Scientist: Which surface does the binder cover? The target is a methylphosphotriester-DNA--protein-cysteine S-methyltransferase from Bacillota.

Target sequence: MEFSHELVLPNEDLPFRMFLFEGKDGNYVREKHWHRSIEMFVVLEGKLDFYINEEDIHLDEKSFVIVNSNELHSISAPFPNKTIVLQMPLQTFERYYTDEQFICFTHSERVQDEQLVELVEKMYVTYQKKKTGYELKVQSYFYMLVYLMVTKYRKVDVSAEIVRDHKNRNRLSTITNYIKDNYQKDLSLEGLAQVFGYSPTYLSRMFRKYAEINYKEYIQGIRLEYAYRELISSDTMVEEIAEHSGFADGRAFAKAFRKKYGVRPSDFRKMRKQESEDEKL

Starting 63-residue minibinder: DDDYEEHDYEVTVEVYPRGSGSIFPIDRLRFRVSGKDLAKFYLKIHRKLSKNYEIWLSVERLD

A model of the two together, with the target as the first chain:
Amino acid sequence: MEFSHELVLPNEDLPFRMFLFEGKDGNYVREKHWHRSIEMFVVLEGKLDFYINEEDIHLDEKSFVIVNSNELHSISAPFPNKTIVLQMPLQTFERYYTDEQFICFTHSERVQDEQLVELVEKMYVTYQKKKTGYELKVQSYFYMLVYLMVTKYRKVDVSAEIVRDHKNRNRLSTITNYIKDNYQKDLSLEGLAQVFGYSPTYLSRMFRKYAEINYKEYIQGIRLEYAYRELISSDTMVEEIAEHSGFADGRAFAKAFRKKYGVRPSDFRKMRKQESEDEKL
Amino acid sequence: DDDYEEHDYEVTVEVYPRGSGSIFPIDRLRFRVSGKDLAKFYLKIHRKLSKNYEIWLSVERLD
Repeated sequence: MEFSHELVLPNEDLPFRMFLFEGKDGNYVREKHWHRSIEMFVVLEGKLDFYINEEDIHLDEKSFVIVNSNELHSISAPFPNKTIVLQMPLQTFERYYTDEQFICFTHSERVQDEQLVELVEKMYVTYQKKKTGYELKVQSYFYMLVYLMVTKYRKVDVSAEIVRDHKNRNRLSTITNYIKDNYQKDLSLEGLAQVFGYSPTYLSRMFRKYAEINYKEYIQGIRLEYAYRELISSDTMVEEIAEHSGFADGRAFAKAFRKKYGVRPSDFRKMRKQESEDEKL
Repeated sequence: DDDYEEHDYEVTVEVYPRGSGSIFPIDRLRFRVSGKDLAKFYLKIHRKLSKNYEIWLSVERLD
């Protein structure tokens, strides 16, 4: 089983994620999305195109882009490229927030920044070599990079619309965390809206606008995921798992499970037990 | 109604950072898997990824 590009594990040796993206075949598209982390892309070879908040940004070799926290963006790589990707927790910049949990950087340079690009290249090479003390050396470069970001690229005068969208996306993330922690409860639109002090109409609109999903489908998916985890990790009866996961009965659970996963819960448990027995051999 | 073992499926594996609250995955992988291998495939994916990631799985029948 192979992945189409490097899947970088969350690492315990760095306070951020760093990996090389290689679009050696081209024709890569990453659809519109947003996330809390701040990203930086540094093109080593080839070209990479971004659409960020309705702005087109075209990267050539030794250029970079910063994607801000909760900033809607898509990526296109019609041709081969090699690009270093950094994903930095928003908390990294908390001393320099211009509003609650908000900081905004200019997306790219108008003039090449050799210092910034060289720092990121050094970070990547040092990490790849993994010699004694590499974590410390990479982090020292990282702190210098953060310094450059806050002194050269930080914006202090940002439109109210951008700040509002950022705050609304944070609110949606808070709501999705609540759903994950409370999936077993009655999570009707009215009930959920009441917990957060919103109207049901407003809450439904938030899910549609910022997540492009139906909230009922989202809740169902969460319930199925936790049921799946319980099915994997326990011998609890399927009927009981259905109840724990907030399904009305085992039949409703099995139908939804089969639609999502293609197999019945009982068939999956049978295969798990067989694999466990094979491992003992 | 249909026996899943008689069909081929496209399995979509969406990968999320742990504890992120993110609605969008950091990666989306697609595999062609025979129906008879679905359960074994899911166990392999979980064994490989679930320690470090939150995983969202779904399928679509190809035939």

Colleague: It spans the target's N-terminal segment, the loop around W34, and helices bearing N177, Y228 and F268. All structures and effects here are predictions, with no binding measurements behind them.

Scientist: Each round mutates the template, the best design so far. What does P25F/L29F do? The binder's P25 backbone hydrogen-bonds to target R30, and L29 rests on target F3.

Colleague: It is predicted to diminish binding sharply. No reliable binding arrangement emerges, so contacts cannot explain why. Lost proline rigidity or added bulk could be responsible.

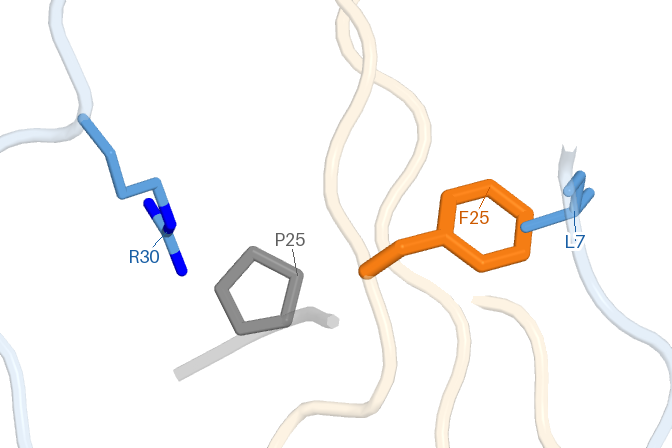
P25F near target L7 and R30, overlaid on the earlier pose, with old side chains gray, new ones orange and target residues blue. The close-ups each come from a single predicted structure, whose polar contacts are dashed; only those that persist from model to model count as bonds in the text.

Scientist: And Y4F/N52Y? Y4 lies against target V263 and D267, and N52 against target L9 and P10.

Colleague: Predicted binding stays about level, so the template stands. F4 keeps both partners, suggesting the hydroxyl is dispensable, while Y52 meets target P10 and E12.

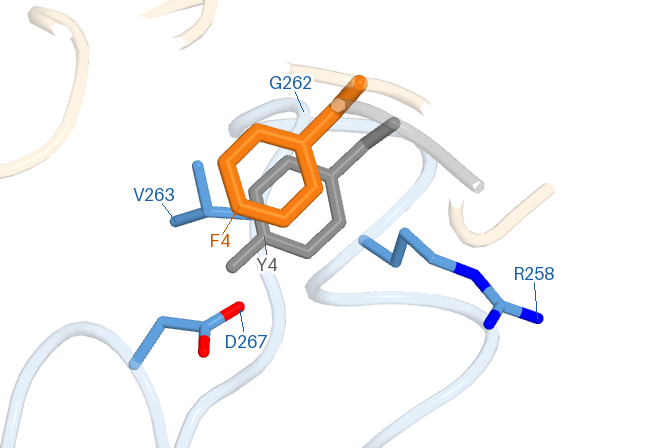
Y4F beside target V263 and D267.

Scientist: What about P17E/I26M? Loop residue P17 has no steady partner, and strand residue I26 only grazes target R17.

Colleague: The pair is predicted to boost binding and becomes the template. The binder shifts, with E17 forming a salt bridge to target R36 and a hydrogen bond to S37. M26 contacts target H35 and Q87, hydrogen-bonding to Q87 through its backbone. An acid plausibly suits that polar loop, and flexible methionine may fit where branched isoleucine cannot, but their shares are inseparable.

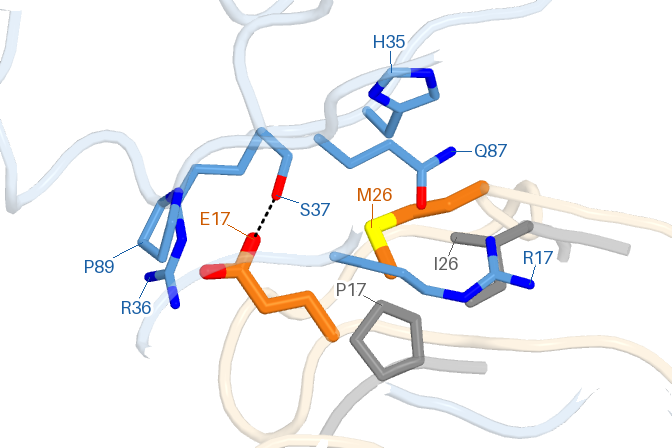
P17E/I26M among target R17, H35, R36, S37 and Q87.

Scientist: How does R18M/S22A fare? R18 sits near the like-charged target R229, while S22 hydrogen-bonds to the target's W34 backbone and touches H35.

Colleague: It is predicted to diminish binding and is dropped. M18 finds no lasting partner, and A22 merely brushes target K180. Losing the serine's hydrogen bond may outweigh any relief from repulsion.

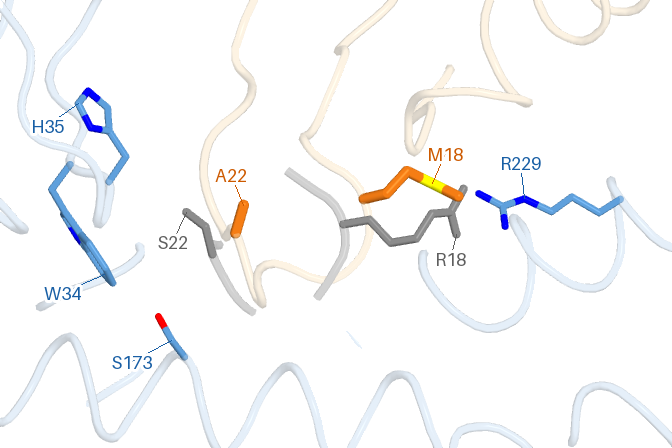
R18M/S22A with target W34, H35 and R229.

Scientist: What happens with E17I/G19A? E17 holds target R36 and S37, and the G19 backbone bonds to target N177.

Colleague: These are predicted to diminish binding greatly, so neither stays. The binder moves, I17 lies against target R17, and A19 loses N177. Both positions give up polar links, and the loop may need glycine's backbone freedom.

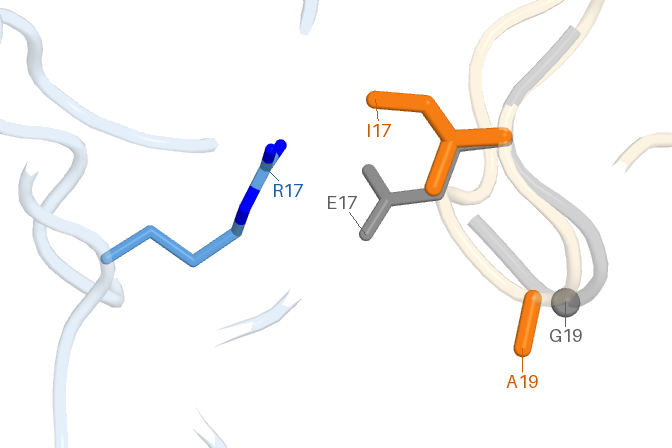
E17I/G19A near target R17, with the old binder overlaid on the new pose.

Scientist: And G21F/L43M? G21 also bonds to target N177 through its backbone, while helix residue L43 touches target R272 and E275.

Colleague: We keep the template, because this is predicted to diminish binding. F21 adds target T176 and K180, and M43 adds F268, but the binder's E17 and M26 lose their bonds to target R36 and Q87. Perhaps the ring disturbs the loop.

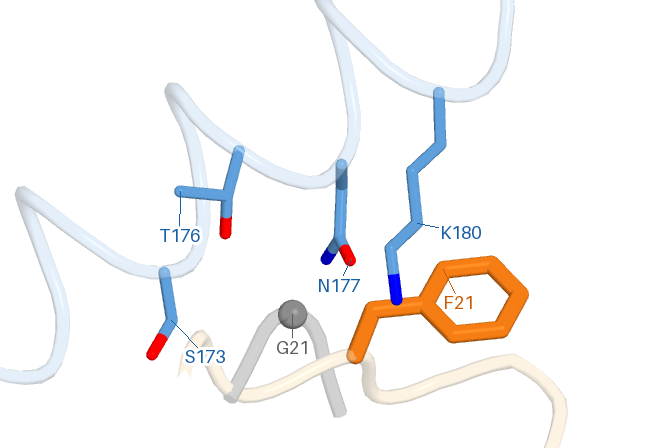
G21F beside target T176, N177 and K180.

Scientist: What of E17N/R18A/V59A? Besides the E17 and R18 contacts already described, V59 touches target Y261 and pairs backbones with K260.

Colleague: Binding is predicted to be essentially unchanged, and the template remains. N17 and A18 have no steady partners, while A59 keeps the backbone bond, which needs no particular side chain. The E17 salt bridge therefore seems dispensable, unless removing the R18 repulsion compensates.

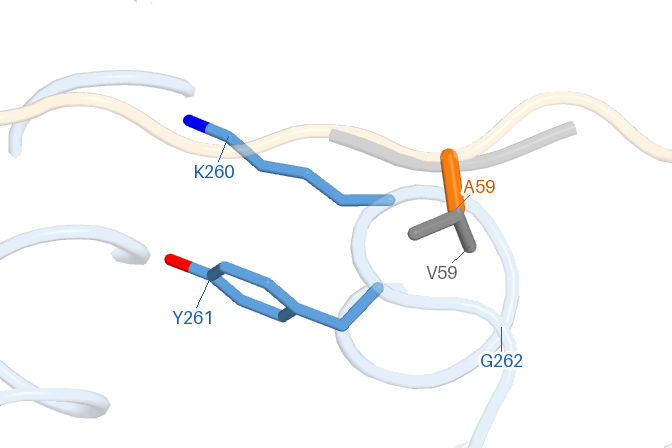
V59A beside target K260 and Y261.

Scientist: How about Y4F/K44R? Y4 now touches target V263, D267 and M271, and helix residue K44 has no regular partner.

Colleague: The prediction is much the same, so neither is adopted. F4 retains only V263, and R44 skims target F3. These conservative swaps probably sit at tolerant positions.

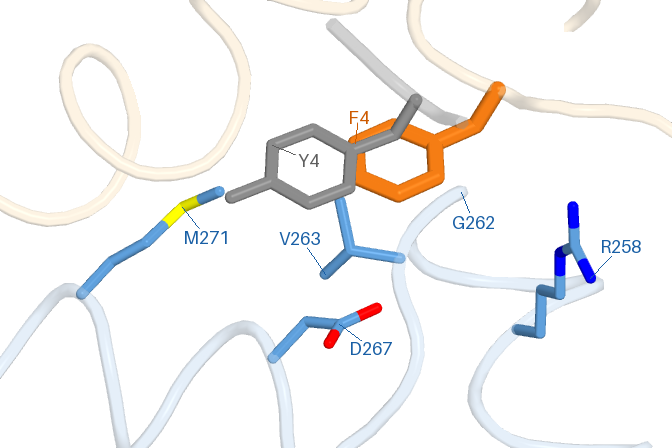
Y4F with target V263, D267 and M271.

Scientist: And E17P/F24L/E54D? E17 holds target R36 and S37, F24 lies against target H33, W34 and A211, and E54 forms a salt bridge with target R229.

Colleague: That combination is predicted to diminish binding severely and is discarded. The binder shifts, and none of the three keeps a steady contact. Leucine lacks the broad aromatic face and aspartate has less reach, though neither can be blamed alone.

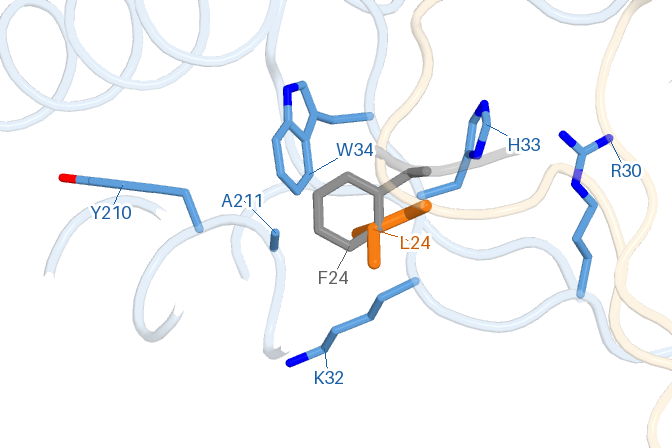
F24L beside target H33, W34 and A211.

Scientist: What does I23P/K40R do? Loop residue I23 nestles among target L172, F207, A211, I213 and Y218, and helix residue K40 touches target E275.

Colleague: Predicted binding hardly moves, leaving the template in place. P23 contacts target W34, L172 and A211, and R40 keeps E275. The binder's S20 gains a backbone bond to target S173, while E17 loses its salt bridge, so gains and losses may cancel.

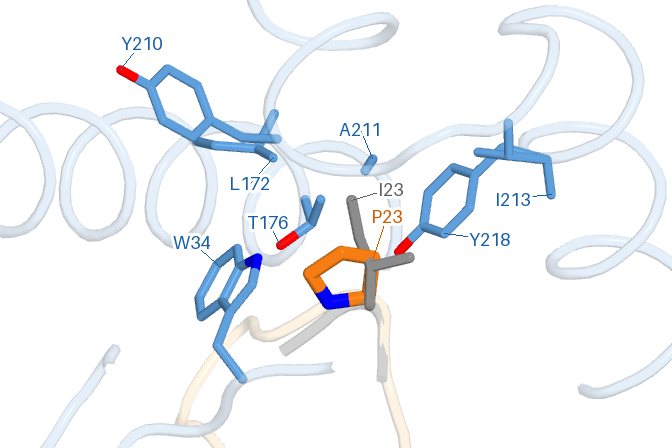
I23P among target W34, L172, A211, I213 and Y218.

Scientist: What about S20L/G21H? S20 rests against target R36, and G21 has its backbone bond to target N177.

Colleague: This pair is predicted to diminish binding and is set aside. L20 only grazes N177, and H21 hydrogen-bonds to target K180 instead. As with F21, the binder's E17 loses its salt bridge, hinting that this turn prefers small residues.

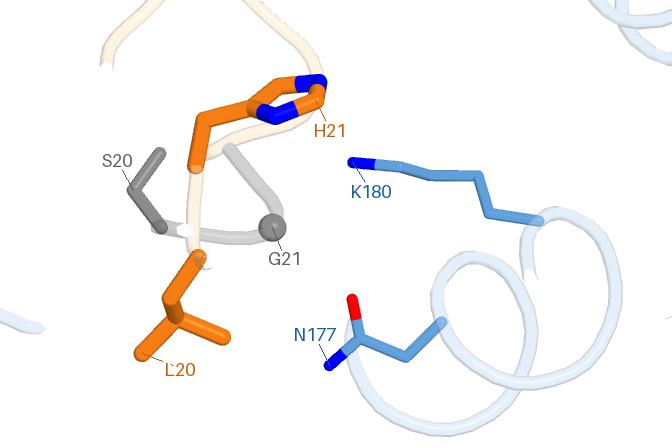
S20L/G21H near target N177 and K180, with the old binder overlaid on the new pose.

Scientist: And H46I/E54Q? Helix residue H46 touches target I232, and strand residue E54 pairs with target R229.

Colleague: They are predicted to diminish binding, so the template holds. I46 adds target Y228, but neutral Q54 only brushes K180, R229 and their neighbours. Together with E54D, this suggests that both charge and length matter here, although neither mutation appears alone.

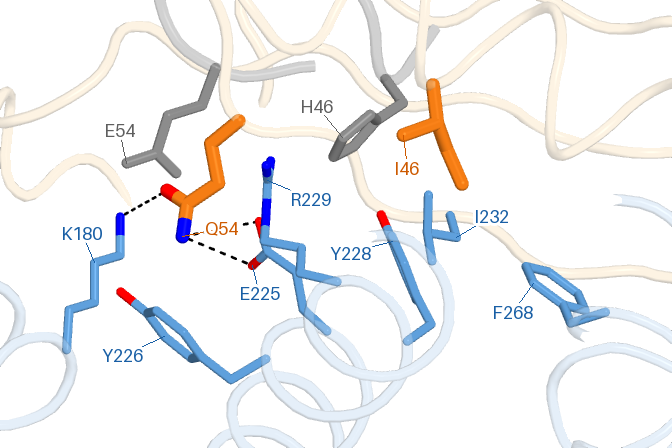
H46I/E54Q with target K180, Y228, R229 and I232.

Scientist: How does I23P/A39I/K40R fare? I23 and K40 start as before, and helix residue A39 touches only target M271.

Colleague: The trio is predicted to boost binding, and all three carry forward. I39 reaches target V263, D267, F268 and M271, P23 sits as it did earlier, and R40 has no steady partner. Since I23P/K40R was neutral on the same template, A39I makes the difference, probably by filling a largely hydrophobic patch.

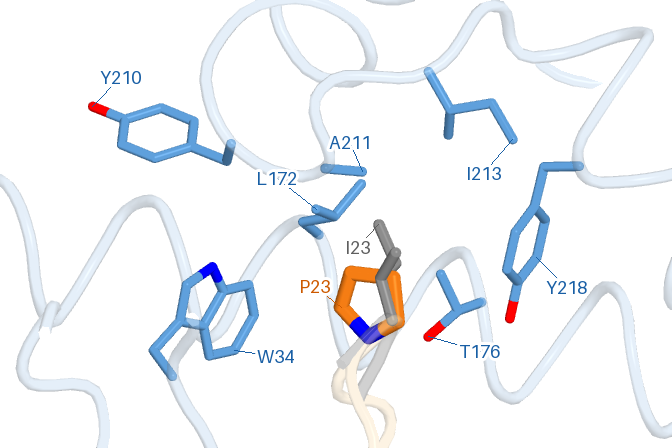
I23P with target W34, L172 and A211.

Scientist: What happens with N52Y/W56S? N52 now just grazes target E12, and strand residue W56 lies on target I222 and E225.

Colleague: Together they are predicted to boost binding, giving a new template. Y52 contacts target P10 and hydrogen-bonds to E12. S56 hydrogen-bonds to target K260, and the binder's L57 regains contact with K260 and Y261. A smaller side chain may let the strand settle closer. N52Y's earlier neutral result points toward W56S, but that involved another template and partner mutation.

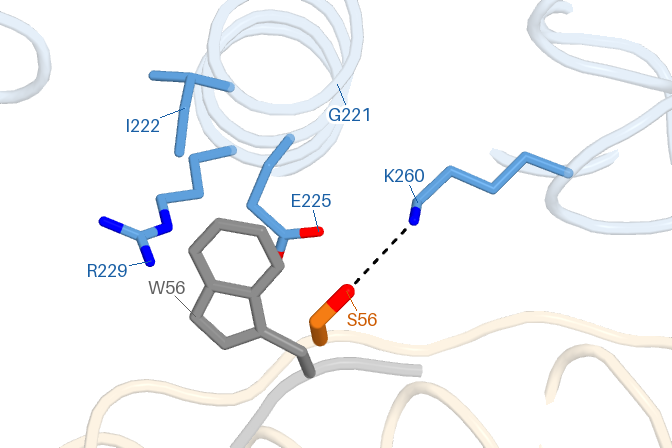
W56S among target I222, E225 and K260.

Scientist: And Y9K/E17D? Strand residue Y9 skims target G262, while E17 now hydrogen-bonds to target S37 and the R36 backbone.

Colleague: These are predicted to diminish binding and are rejected. K9 has no stable partner, and D17 switches to a salt bridge with target R17. The shorter acid may not reach the loop, although losing the tyrosine could also matter.

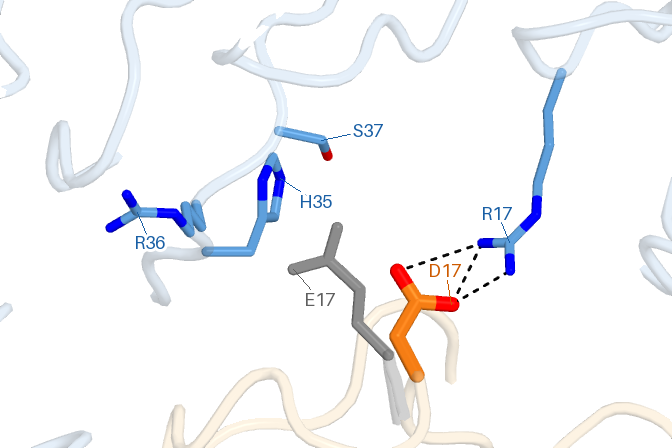
E17D with target R17, R36 and S37.

Scientist: Which design is best overall?

Colleague: The one carrying P17E/I23P/I26M/A39I/K40R/N52Y/W56S, which is predicted to bind far better than the start.

Its sequence: DDDYEEHDYEVTVEVYERGSGSPFPMDRLRFRVSGKDLIRFYLKIHRKLSKYYEISLSVERLD

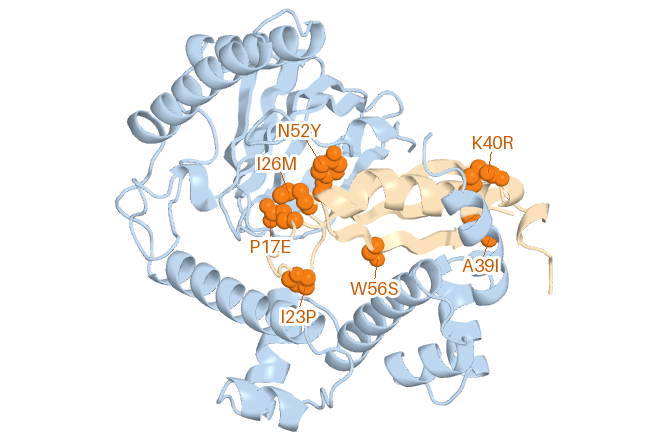
The final complex, with the target pale blue, the binder pale orange and mutated side chains as orange spheres.

Scientist: So what does this target want from a binder?

Colleague: The predictions favor a binder loop with small residues at 19 to 22, hydrogen-bonding to target S173, T176, N177 and W34, followed by a compact nonpolar residue at 23 and an aromatic at 24. Glutamate at 17 with methionine at 26 suits the target's H35, S37 and Q87.

On the binder's helix, the clearest preference is isoleucine at 39, covering the target's F268 patch alongside binder Y42 and L43. Tyrosine at 52 works together with serine at 56, on a strand whose backbone bonds to target K260. Glutamate at 54 complements target K180 or R229.

The changes to avoid, all judged in combinations, are enlarging positions 19 to 21, removing the S22 hydroxyl or F24 ring, shortening either glutamate, neutralizing E54, and placing phenylalanines at 25 and 29.